Q: The target is the flagellar protein FliS from Symmachiella, and the binder is a nanobody, with each chain numbered straight through from its first residue.
Target sequence: MPAADQYLETQVLTAPPEQLHMLVVDGALRFARLGVQALGEANYELSHESFSRSREFVNELINGLKADGDEAMVVNLQAVFGFVYRALVDADGERDAQAATDAIKILEQHRQTWVELMEKISSERPATSTPTPHHALLDEQESPSRSWVS
Starting binder sequence: QVQLQQSGGGLVQAGGSLRLSCAASGRTLDILSSGWFRQAPGKEREFVGGINLVDDSTTYADSVRGRFTISRDDAKATVYLQMNSLKPEDTAVYYCATSNNLLIPTSSEDYDIWGQGTQVTVSS

In silico complex, binder last:
């Protein structure tokens, strides 16, 4: 049944878009790191499953690059996440811990860049972004019928 | 399919400590969050706390915050509930549960797989 699809849509509807992006990046990192750990323990079944799961999160990062930013940033991020995806394929198929470590480093750099960007945007919105006491601004944060991704 | 095996309960005096374990087996990489619930006799099941297995963030019910700690061991697919400074009102059957939700659900109907339950009894 399509329970997994409803599950993902519910999560998206209940979280801020910047928080959800960070969770997806952190998911990719978590399972890539587990894959490397499993390789070091010669647990190849866990390593394969972990790298596969990490690639699923990276694919969600790629799918989330709809027209949310300018076109140059989208193209650059597609290339970055595409590289990460291929590195995780090599880590899995060739049992190549260095390929996974490279992917992890790139994801960590992206994570830090995203944190710094979100902090900059937040600091540039102080007075003019302060909501008024009534509900006019809350209409933009509509209840769960709107998703940040779609 | 995921199966959850609980352990670690028992009888303890007030002020004491216990650690509950919840070991998952099967397709455990589909699990994205885990929660602990408890049910005392004659009461409804209540959320105790949970952990996001993606970023390790935790949340706790007010009644246990500061006394209970949730942690996990990734390689063993096991989640722990460390219960300190136990009180008689903590006496209950404790349940662990898991979800594919990227956020920690606090409602029991949002959890898919449940452990068998572990009795914790705190005497005065």
């Amino acid at each position: 049944m399509p329970a997994a699809d409803q599950y993902l849509e519910t999560q998206v509807l209940t979280a801020p878009p910047e928080q959800l992006h960070m969770l997806v990046v952190d998911g990719a990192l978590r399972f890539a790191r587990l894959g490397v750990q499993a390789l070091g323990e010669a647990n190849y079944e866990l390593s394969h499953e972990s790298f596969s799961r990490s690639r699923e999160f990276v694919n969600e990062l790629i799918n989330g690059l709809k027209a949310d930013g300018d076109e140059a940033m989208v193209v650059n991020l597609q290339a970055v996440f595409g590289f990460v995806y291929r590195a995780l394929v090599d880590a899995d198929g060739e049992r190549d811990a260095q390929a996974a470590t490279d992917a992890i480093k790139i994801l960590e750099q992206h994570r830090q860049t995203w944190v710094e960007l979100m902090e900059k945007i937040s600091s540039e919105r102080p007075a003019t972004s302060t909501p008024t006491p009534h509900h006019a601004l809350l209409d933009e944060q509509e209840s769960p019928s709107r998703s940040w991704v779609s | 399919q995921v199966q959850l095996q609980q352990s670690g309960g028992g009888l303890v005096q007030a002020g004491g400590s216990l650690r509950l374990s919840c070991a998952a087996s099967g397709r455990t990489l589909d699990i994205l969050s885990s929660g602990w619930f408890r049910q005392a006799p004659g009461k409804e099941r209540e959320f105790v706390g949970g952990i996001n297995l993606v970023d390790d963030s935790t949340t706790y019910a007010d009644s246990v915050r500061g006394r209970f700690t949730i942690s996990r061991d990734d390689a063993k697919a096991t989640v722990y509930l460390q219960m300190n400074s136990l009180k008689p009102e903590d006496t209950a059957v404790y349940y662990c549960a898991t979800s594919n939700n990227l956020l920690i659900p606090t409602s029991s109907e949002d959890y898919d797989i449940w452990g068998q339950g572990t009795q914790v009894t705190v005497s005065s």
Every structure and every outcome discussed here is a model's prediction; none has been measured in an experiment. The first design makes three substitutions in the binder: Asp56 to Tyr in CDR2, and Ser99 to Leu and Leu103 to Ile in CDR3. If these were the only differences from the parent sequence, the best design so far, would predicted binding remain the same?

A: No, it is predicted to decrease. The reason stays open: neither the parent sequence nor this design has a pose reliable enough to assign contacts to these residues. As the three changes came together, none can be singled out. The starting sequence remains the parent.

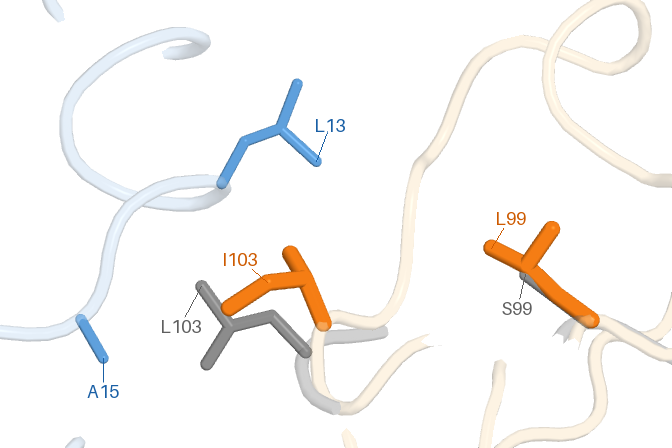
The old binder laid onto the new pose, showing Leu103 to Ile and Ser99 to Leu with old side chains in gray, new ones in orange, and the target's Leu13 and Ala15 in blue. Only one of the repeated predictions is pictured each time, with dashes for its possible hydrogen bonds; some don't hold up in repeat predictions, and the text doesn't count them.

Q: Now take Asn100 to Phe, in CDR3. Tell me what it does to predicted affinity for the target.

A: It raises it. The parent sequence gives no dependable contacts for Asn100. In the new model, Phe100 rests against the target's Tyr7, and its backbone hydrogen-bonds to the target's Gln11. A likely reason is that a large aromatic side chain has more to offer Tyr7 than a small polar one. Phe100 is carried forward.

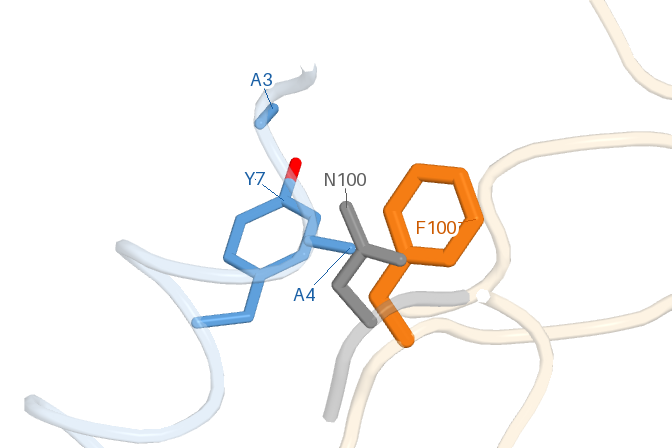
Asn100 to Phe, with the target's Ala3, Ala4 and Tyr7.

Q: Next is Asn52 to Arg, in CDR2. Say what it does to the predicted interaction with the target.

A: It tightens the interaction, by a large margin. Asn52 only grazes the target's Leu23, whereas Arg52 lies firmly against it. The pose shifts too: the binder's Leu53 now packs against the target's Arg30, though its backbone hydrogen bond to that residue is lost. The longer side chain probably covers Leu23 better than the short asparagine could. Arg52 joins Phe100 in the parent sequence.

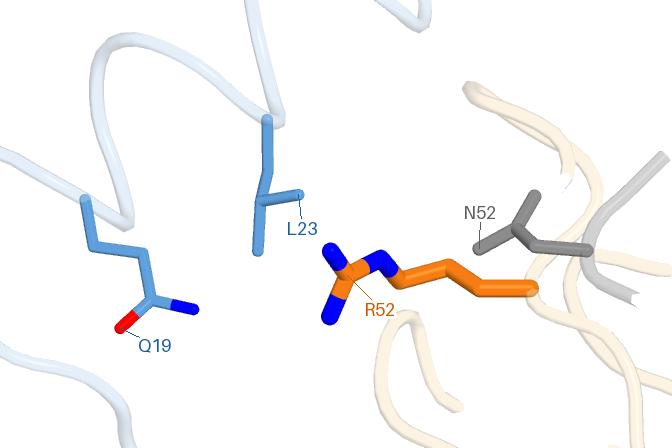
Asn52 to Arg, with the target's Gln19 and Leu23.

Q: At the same CDR2 position, consider Arg52 to Leu. I was wondering whether this change makes the design a weaker predicted binder.

A: Not weaker, just about equivalent. Leu52 touches Leu23 only lightly where Arg52 packed against it, and the pose shifts. The model therefore doesn't seem to need a positive charge at position 52, and the amount of contact with Leu23 doesn't settle the ranking by itself. Arg52 stays in the parent sequence.

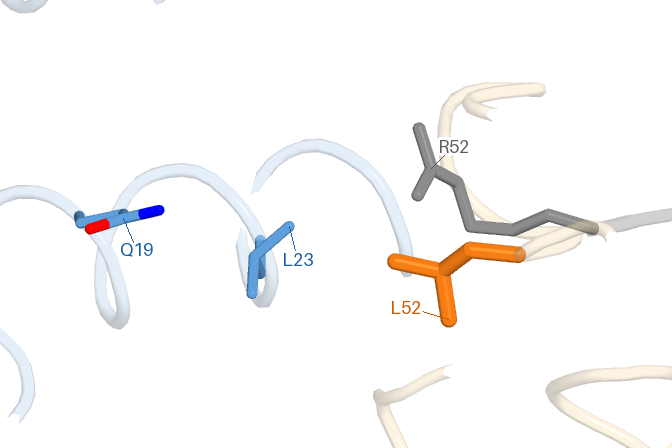
Arg52 to Leu, with the target's Gln19 and Leu23.

Q: In CDR1, the substitution is Asp30 to Arg. If that were the only difference from the parent sequence, would predicted binding remain the same?

A: No, it would decrease, and severely. Asp30 lies at the edge of the target's Arg53. Arg30 on the binder instead packs against the target's Ser150, the pose moves, and the binder's Asp74 loses its contact with the target's own Arg30. The likely problem is charge: an acidic residue suits a neighbor like Arg53, while a second arginine would be repelled by it. Asp30 stays.

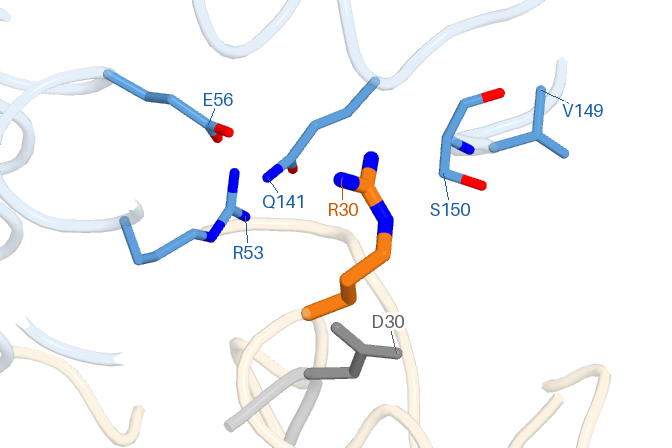
Asp30 to Arg, with the target's Arg53, Glu56, Gln141, Val149 and Ser150.

Q: Asn101 to Lys is a CDR3 substitution. What does it do to predicted affinity for the target?

A: It leaves it essentially unchanged. Neither Asn101 nor Lys101 holds a lasting contact with the target, so although the pose shifts, a neutral result is unsurprising. The parent sequence keeps Asn101.

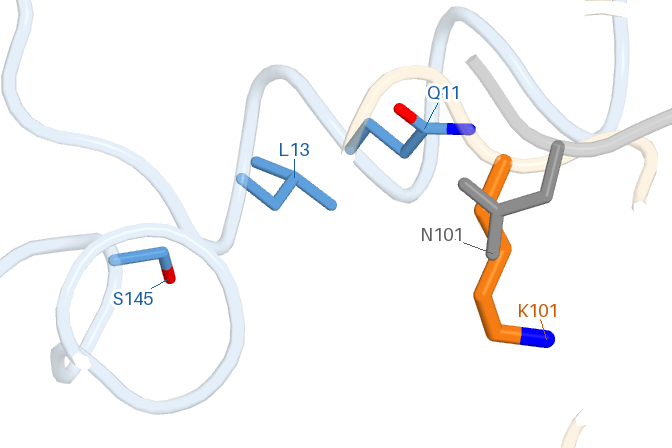
Asn101 to Lys, with the target's Gln11, Leu13 and Ser145.

Q: Back in CDR2, Asp55 to Asn. Say what it does to the predicted interaction with the target.

A: It loosens the interaction. That is surprising locally, because Asp55 sits against the target's Asp26, two negative charges side by side, and Asn55 keeps the packing while adding a hydrogen bond to Asp26. But the pose shifts, and three contacts disappear elsewhere: the binder's Leu29 with Ser50, and its Leu53 and Asp74 with the target's Arg30. Those losses may outweigh the local gain. Asp55 stays.

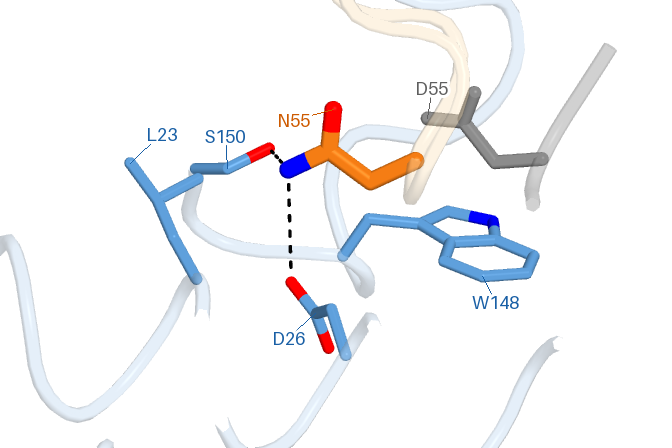
Asp55 to Asn, with the target's Leu23, Asp26, Trp148 and Ser150.

Q: Position 52 again, this time Arg52 to Pro. Does this change make the design a weaker predicted binder?

A: Yes, a much weaker one. Arg52 packs against Leu23, but with Pro52 the model no longer settles on a trustworthy pose, so no contacts can be read. Proline is short and stiffens the backbone, which may not suit this loop. Arg52 stays.

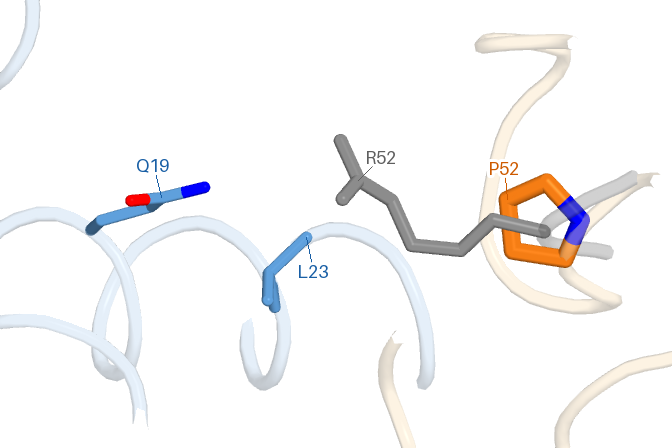
Arg52 to Pro, with the variant laid onto the earlier design's pose and the target's Gln19 and Leu23 drawn.

Q: Here three substitutions come together: Leu53 to Trp and Asp55 to Asn in CDR2, and Asn101 to Lys in CDR3. If they were the only differences from the parent sequence, would predicted binding remain the same?

A: No, it would increase. Asn55 again packs against Asp26 and hydrogen-bonds to it, Lys101 has no steady contact, and Trp53 only skims the target's Arg30, where Leu53 had packed. Contacts from the binder's Leu29, Ile31 and Asp74 are lost as well, so the contact list doesn't explain the gain. Asn55 alone was predicted to be worse and Lys101 alone neutral, which points to Trp53 or to the combination, but Trp53 was not tried by itself. All three are carried forward.

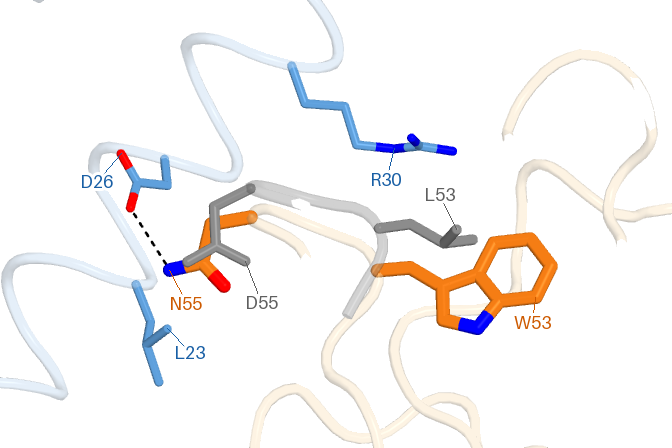
Asp55 to Asn and Leu53 to Trp, with the target's Leu23, Asp26 and Arg30.

Q: Pro105 to Thr is in CDR3. What does it do to predicted affinity for the target?

A: It leaves it about the same. Pro105 has no steady contact, while Thr105 lightly touches the target's Gln11, Val12 and Leu13 in a shifted pose. Such faint contacts probably add little. Pro105 stays.

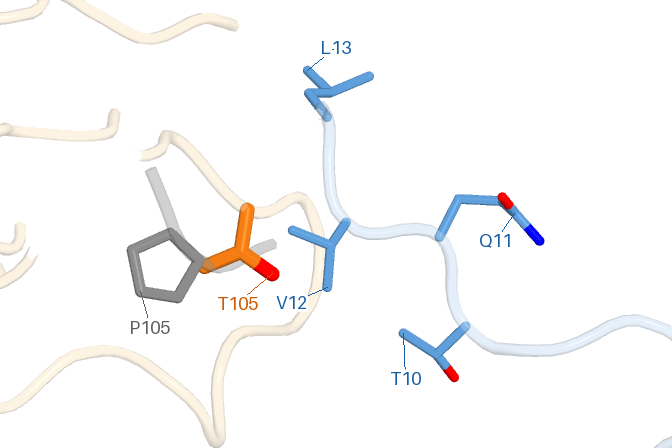
Pro105 to Thr, with the target's Thr10, Gln11, Val12 and Leu13.

Q: Near the end of CDR3, Ile113 to Trp. Say what it does to the predicted interaction with the target.

A: It loosens the interaction. Neither Ile113 nor Trp113 holds a steady contact with the target, so the contacts offer no direct explanation. The pose does shift, and the much bulkier tryptophan may disturb the binder's own packing. Ile113 stays.

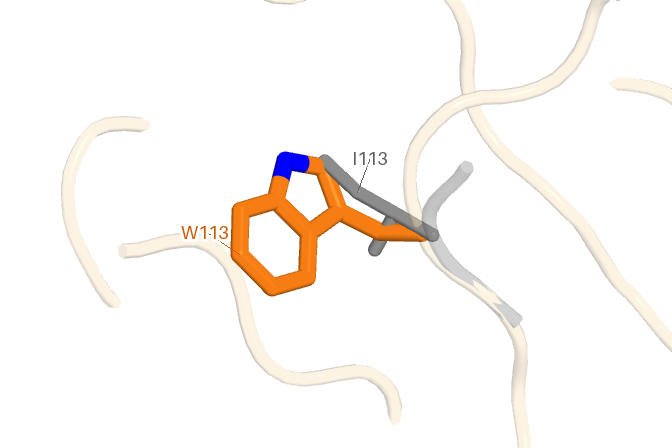
Ile113 to Trp, with the old binder laid onto the new pose and no target residue close enough to draw.

Q: Another set of three: Asp30 to Trp in CDR1, with Leu102 to Lys and Asp110 to Ile in CDR3. I was wondering whether together they make a weaker predicted binder.

A: Yes, a far weaker one. Trp30 actually gains contacts, packing on the target's Phe31, Leu46, Glu49 and Arg53, with a backbone hydrogen bond to Arg53. Leu102, however, had packed on Leu23, Val24 and Phe57, and Lys102 leaves them for Tyr7. Position 110 has no steady contact either way. Losing a greasy side chain from a greasy patch is a plausible cause, but the trio doesn't isolate it. None of the three is kept.

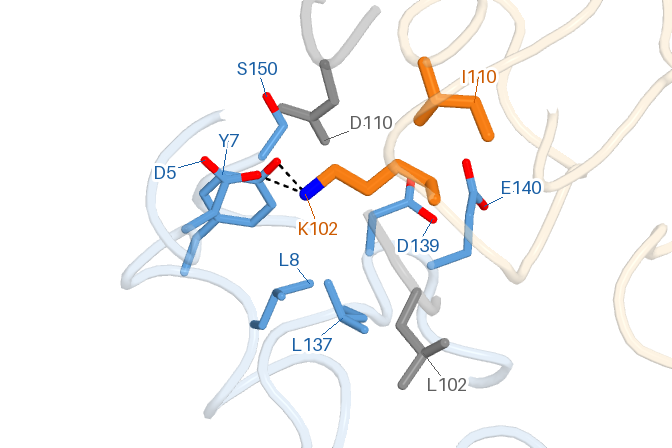
Leu102 to Lys and Asp110 to Ile, with the target's Asp5, Tyr7, Leu8, Leu137, Asp139, Glu140 and Ser150.

Q: In CDR2, Val54 to Thr. If this were the only difference from the parent sequence, would predicted binding remain the same?

A: No, it would decrease sharply. Val54 packs against the target's Asp26 and Gly27, but Thr54 leaves the model without a reliable pose. The two side chains are close in size, so the likeliest culprit is polarity: threonine puts a hydroxyl where valine has a methyl. Val54 stays.

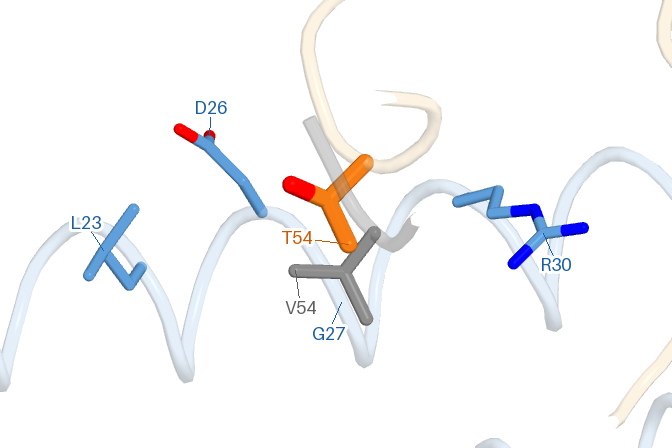
Val54 to Thr, with the target's Leu23, Asp26, Gly27 and Arg30.

Q: In CDR1, Asp30 to Met. What does it do to predicted affinity for the target?

A: It lowers it greatly. Met30 grazes the target's Arg53 just as Asp30 does, so the extent of contact hardly differs. What does differ is charge: methionine has no negative charge to set against Arg53, which probably matters here. Asp30 stays.

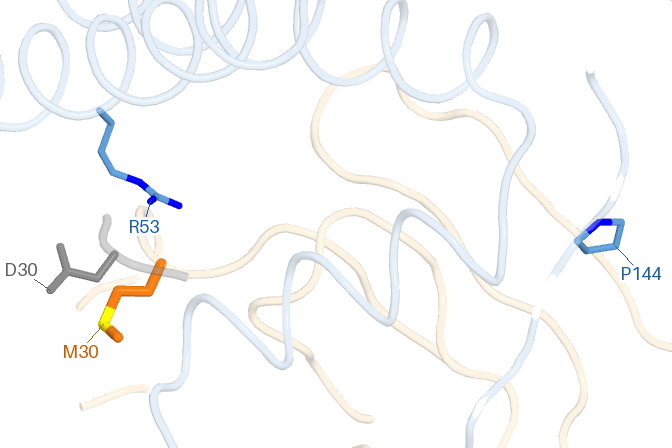
Asp30 to Met, with the target's Arg53 and Pro144.

Q: Three more together: Asp30 to Thr in CDR1, and Phe100 to Asn and Leu102 to Val in CDR3. Say what they do to the predicted interaction with the target.

A: They loosen it, by a large margin. Thr30 still brushes Arg53 but without the acidic charge. Val102, shorter than leucine, keeps Leu23 and Phe57 but loses Val24. Phe100 has no steady contact in the current parent sequence, and Asn100 only brushes the target's Glu142. The missing charge at position 30 may well contribute, though the shares can't be separated. The parent sequence is unchanged.

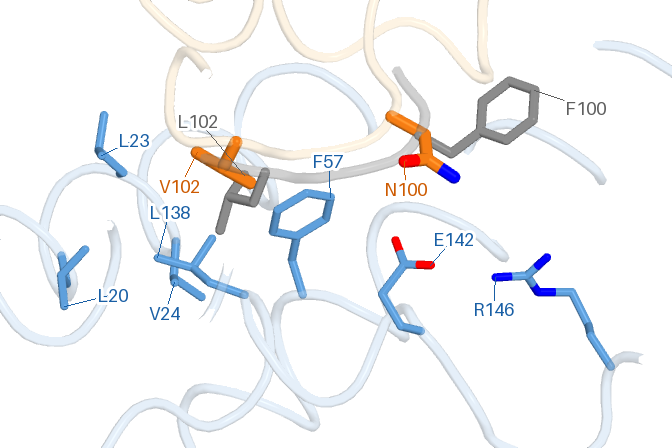
Leu102 to Val and Phe100 to Asn, with the target's Leu20, Leu23, Val24, Phe57, Leu138, Glu142 and Arg146.

Q: At position 52 in CDR2, Arg52 to Lys. Does this make the design a weaker predicted binder?

A: Yes, a weaker one. The contacts don't show why: Lys52 still packs against Leu23, the positive charge is kept, and Trp53 even gains packing on the target's Arg30 as the pose shifts. Arg52 stays.

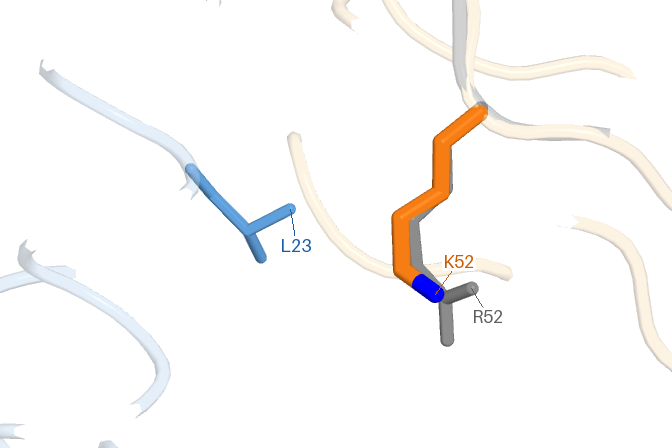
Arg52 to Lys, with the old binder laid onto the new pose and the target's Leu23 drawn.

Q: At the same position, Arg52 to His. If it were the only difference from the parent sequence, would predicted binding remain the same?

A: No, it would increase. His52 keeps the packing on Leu23, and in the shifted pose the neighboring Val54 reaches Leu23 as well. Histidine's compact aromatic ring may fit beside Leu23 while leaving room for Val54. His52 replaces Arg52.

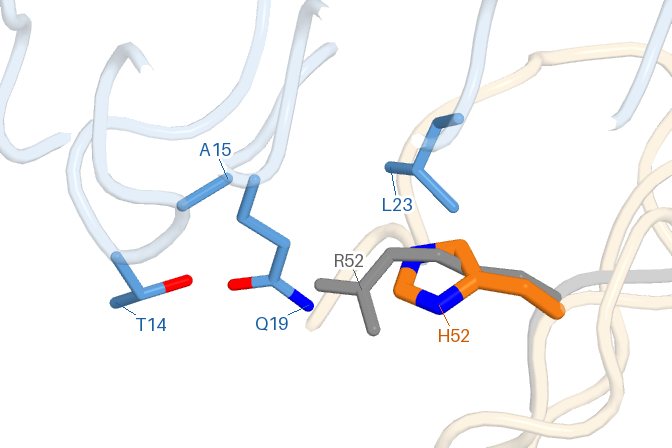
Arg52 to His, with the target's Thr14, Ala15, Gln19 and Leu23.

Q: Which design is the overall best, and what does it carry?

A: It is this last one, predicted to be far better than the start, with a confidently modelled interface. It carries His52, Trp53, Asn55, Phe100 and Lys101.
Final binder sequence: QVQLQQSGGGLVQAGGSLRLSCAASGRTLDILSSGWFRQAPGKEREFVGGIHWVNDSTTYADSVRGRFTISRDDAKATVYLQMNSLKPEDTAVYYCATSFKLLIPTSSEDYDIWGQGTQVTVSS

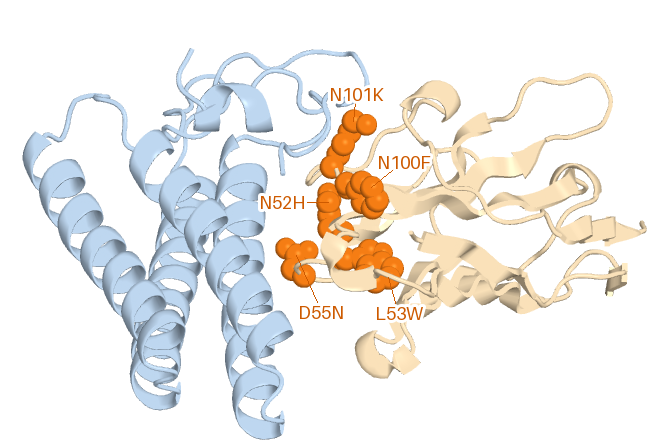
The whole final complex, with the target in pale blue, the binder in pale orange, and the side chains that differ from the start as orange spheres.

Q: So what does this target want from a binder?

A: The predictions favor greasy side chains over its greasy patch, with matched charges around it. Leu102 covers the target's Leu23, Val24, Phe57 and Trp148, Leu103 covers Gln11, Val12, Ala15 and Leu20, and Leu29 and Leu32 meet Phe31. Both designs that altered Leu102 fared far worse, though always alongside other changes. Val54 should stay nonpolar, since threonine alone was very costly.

Around the patch, opposite charges pair up: the binder's Arg27 with Glu49, Asp30 with Arg53, and Asp74 with the target's Arg30. Position 30 calls for an acid. Arginine or methionine alone was far worse, and the sets containing tryptophan or threonine there did no better.

Position 52 favors histidine, then arginine or leucine about equally; lysine is worse and proline far worse. Phe100 helped when introduced, though its contact with the target did not last. Asn55 relieves a clash of like charges with Asp26, but it was favored only alongside Trp53 and Lys101. What to avoid, on these predictions, is losing the acid at position 30, adding polarity at position 54, placing proline at position 52, or putting a bulky tryptophan at position 113, even though that residue doesn't touch the target.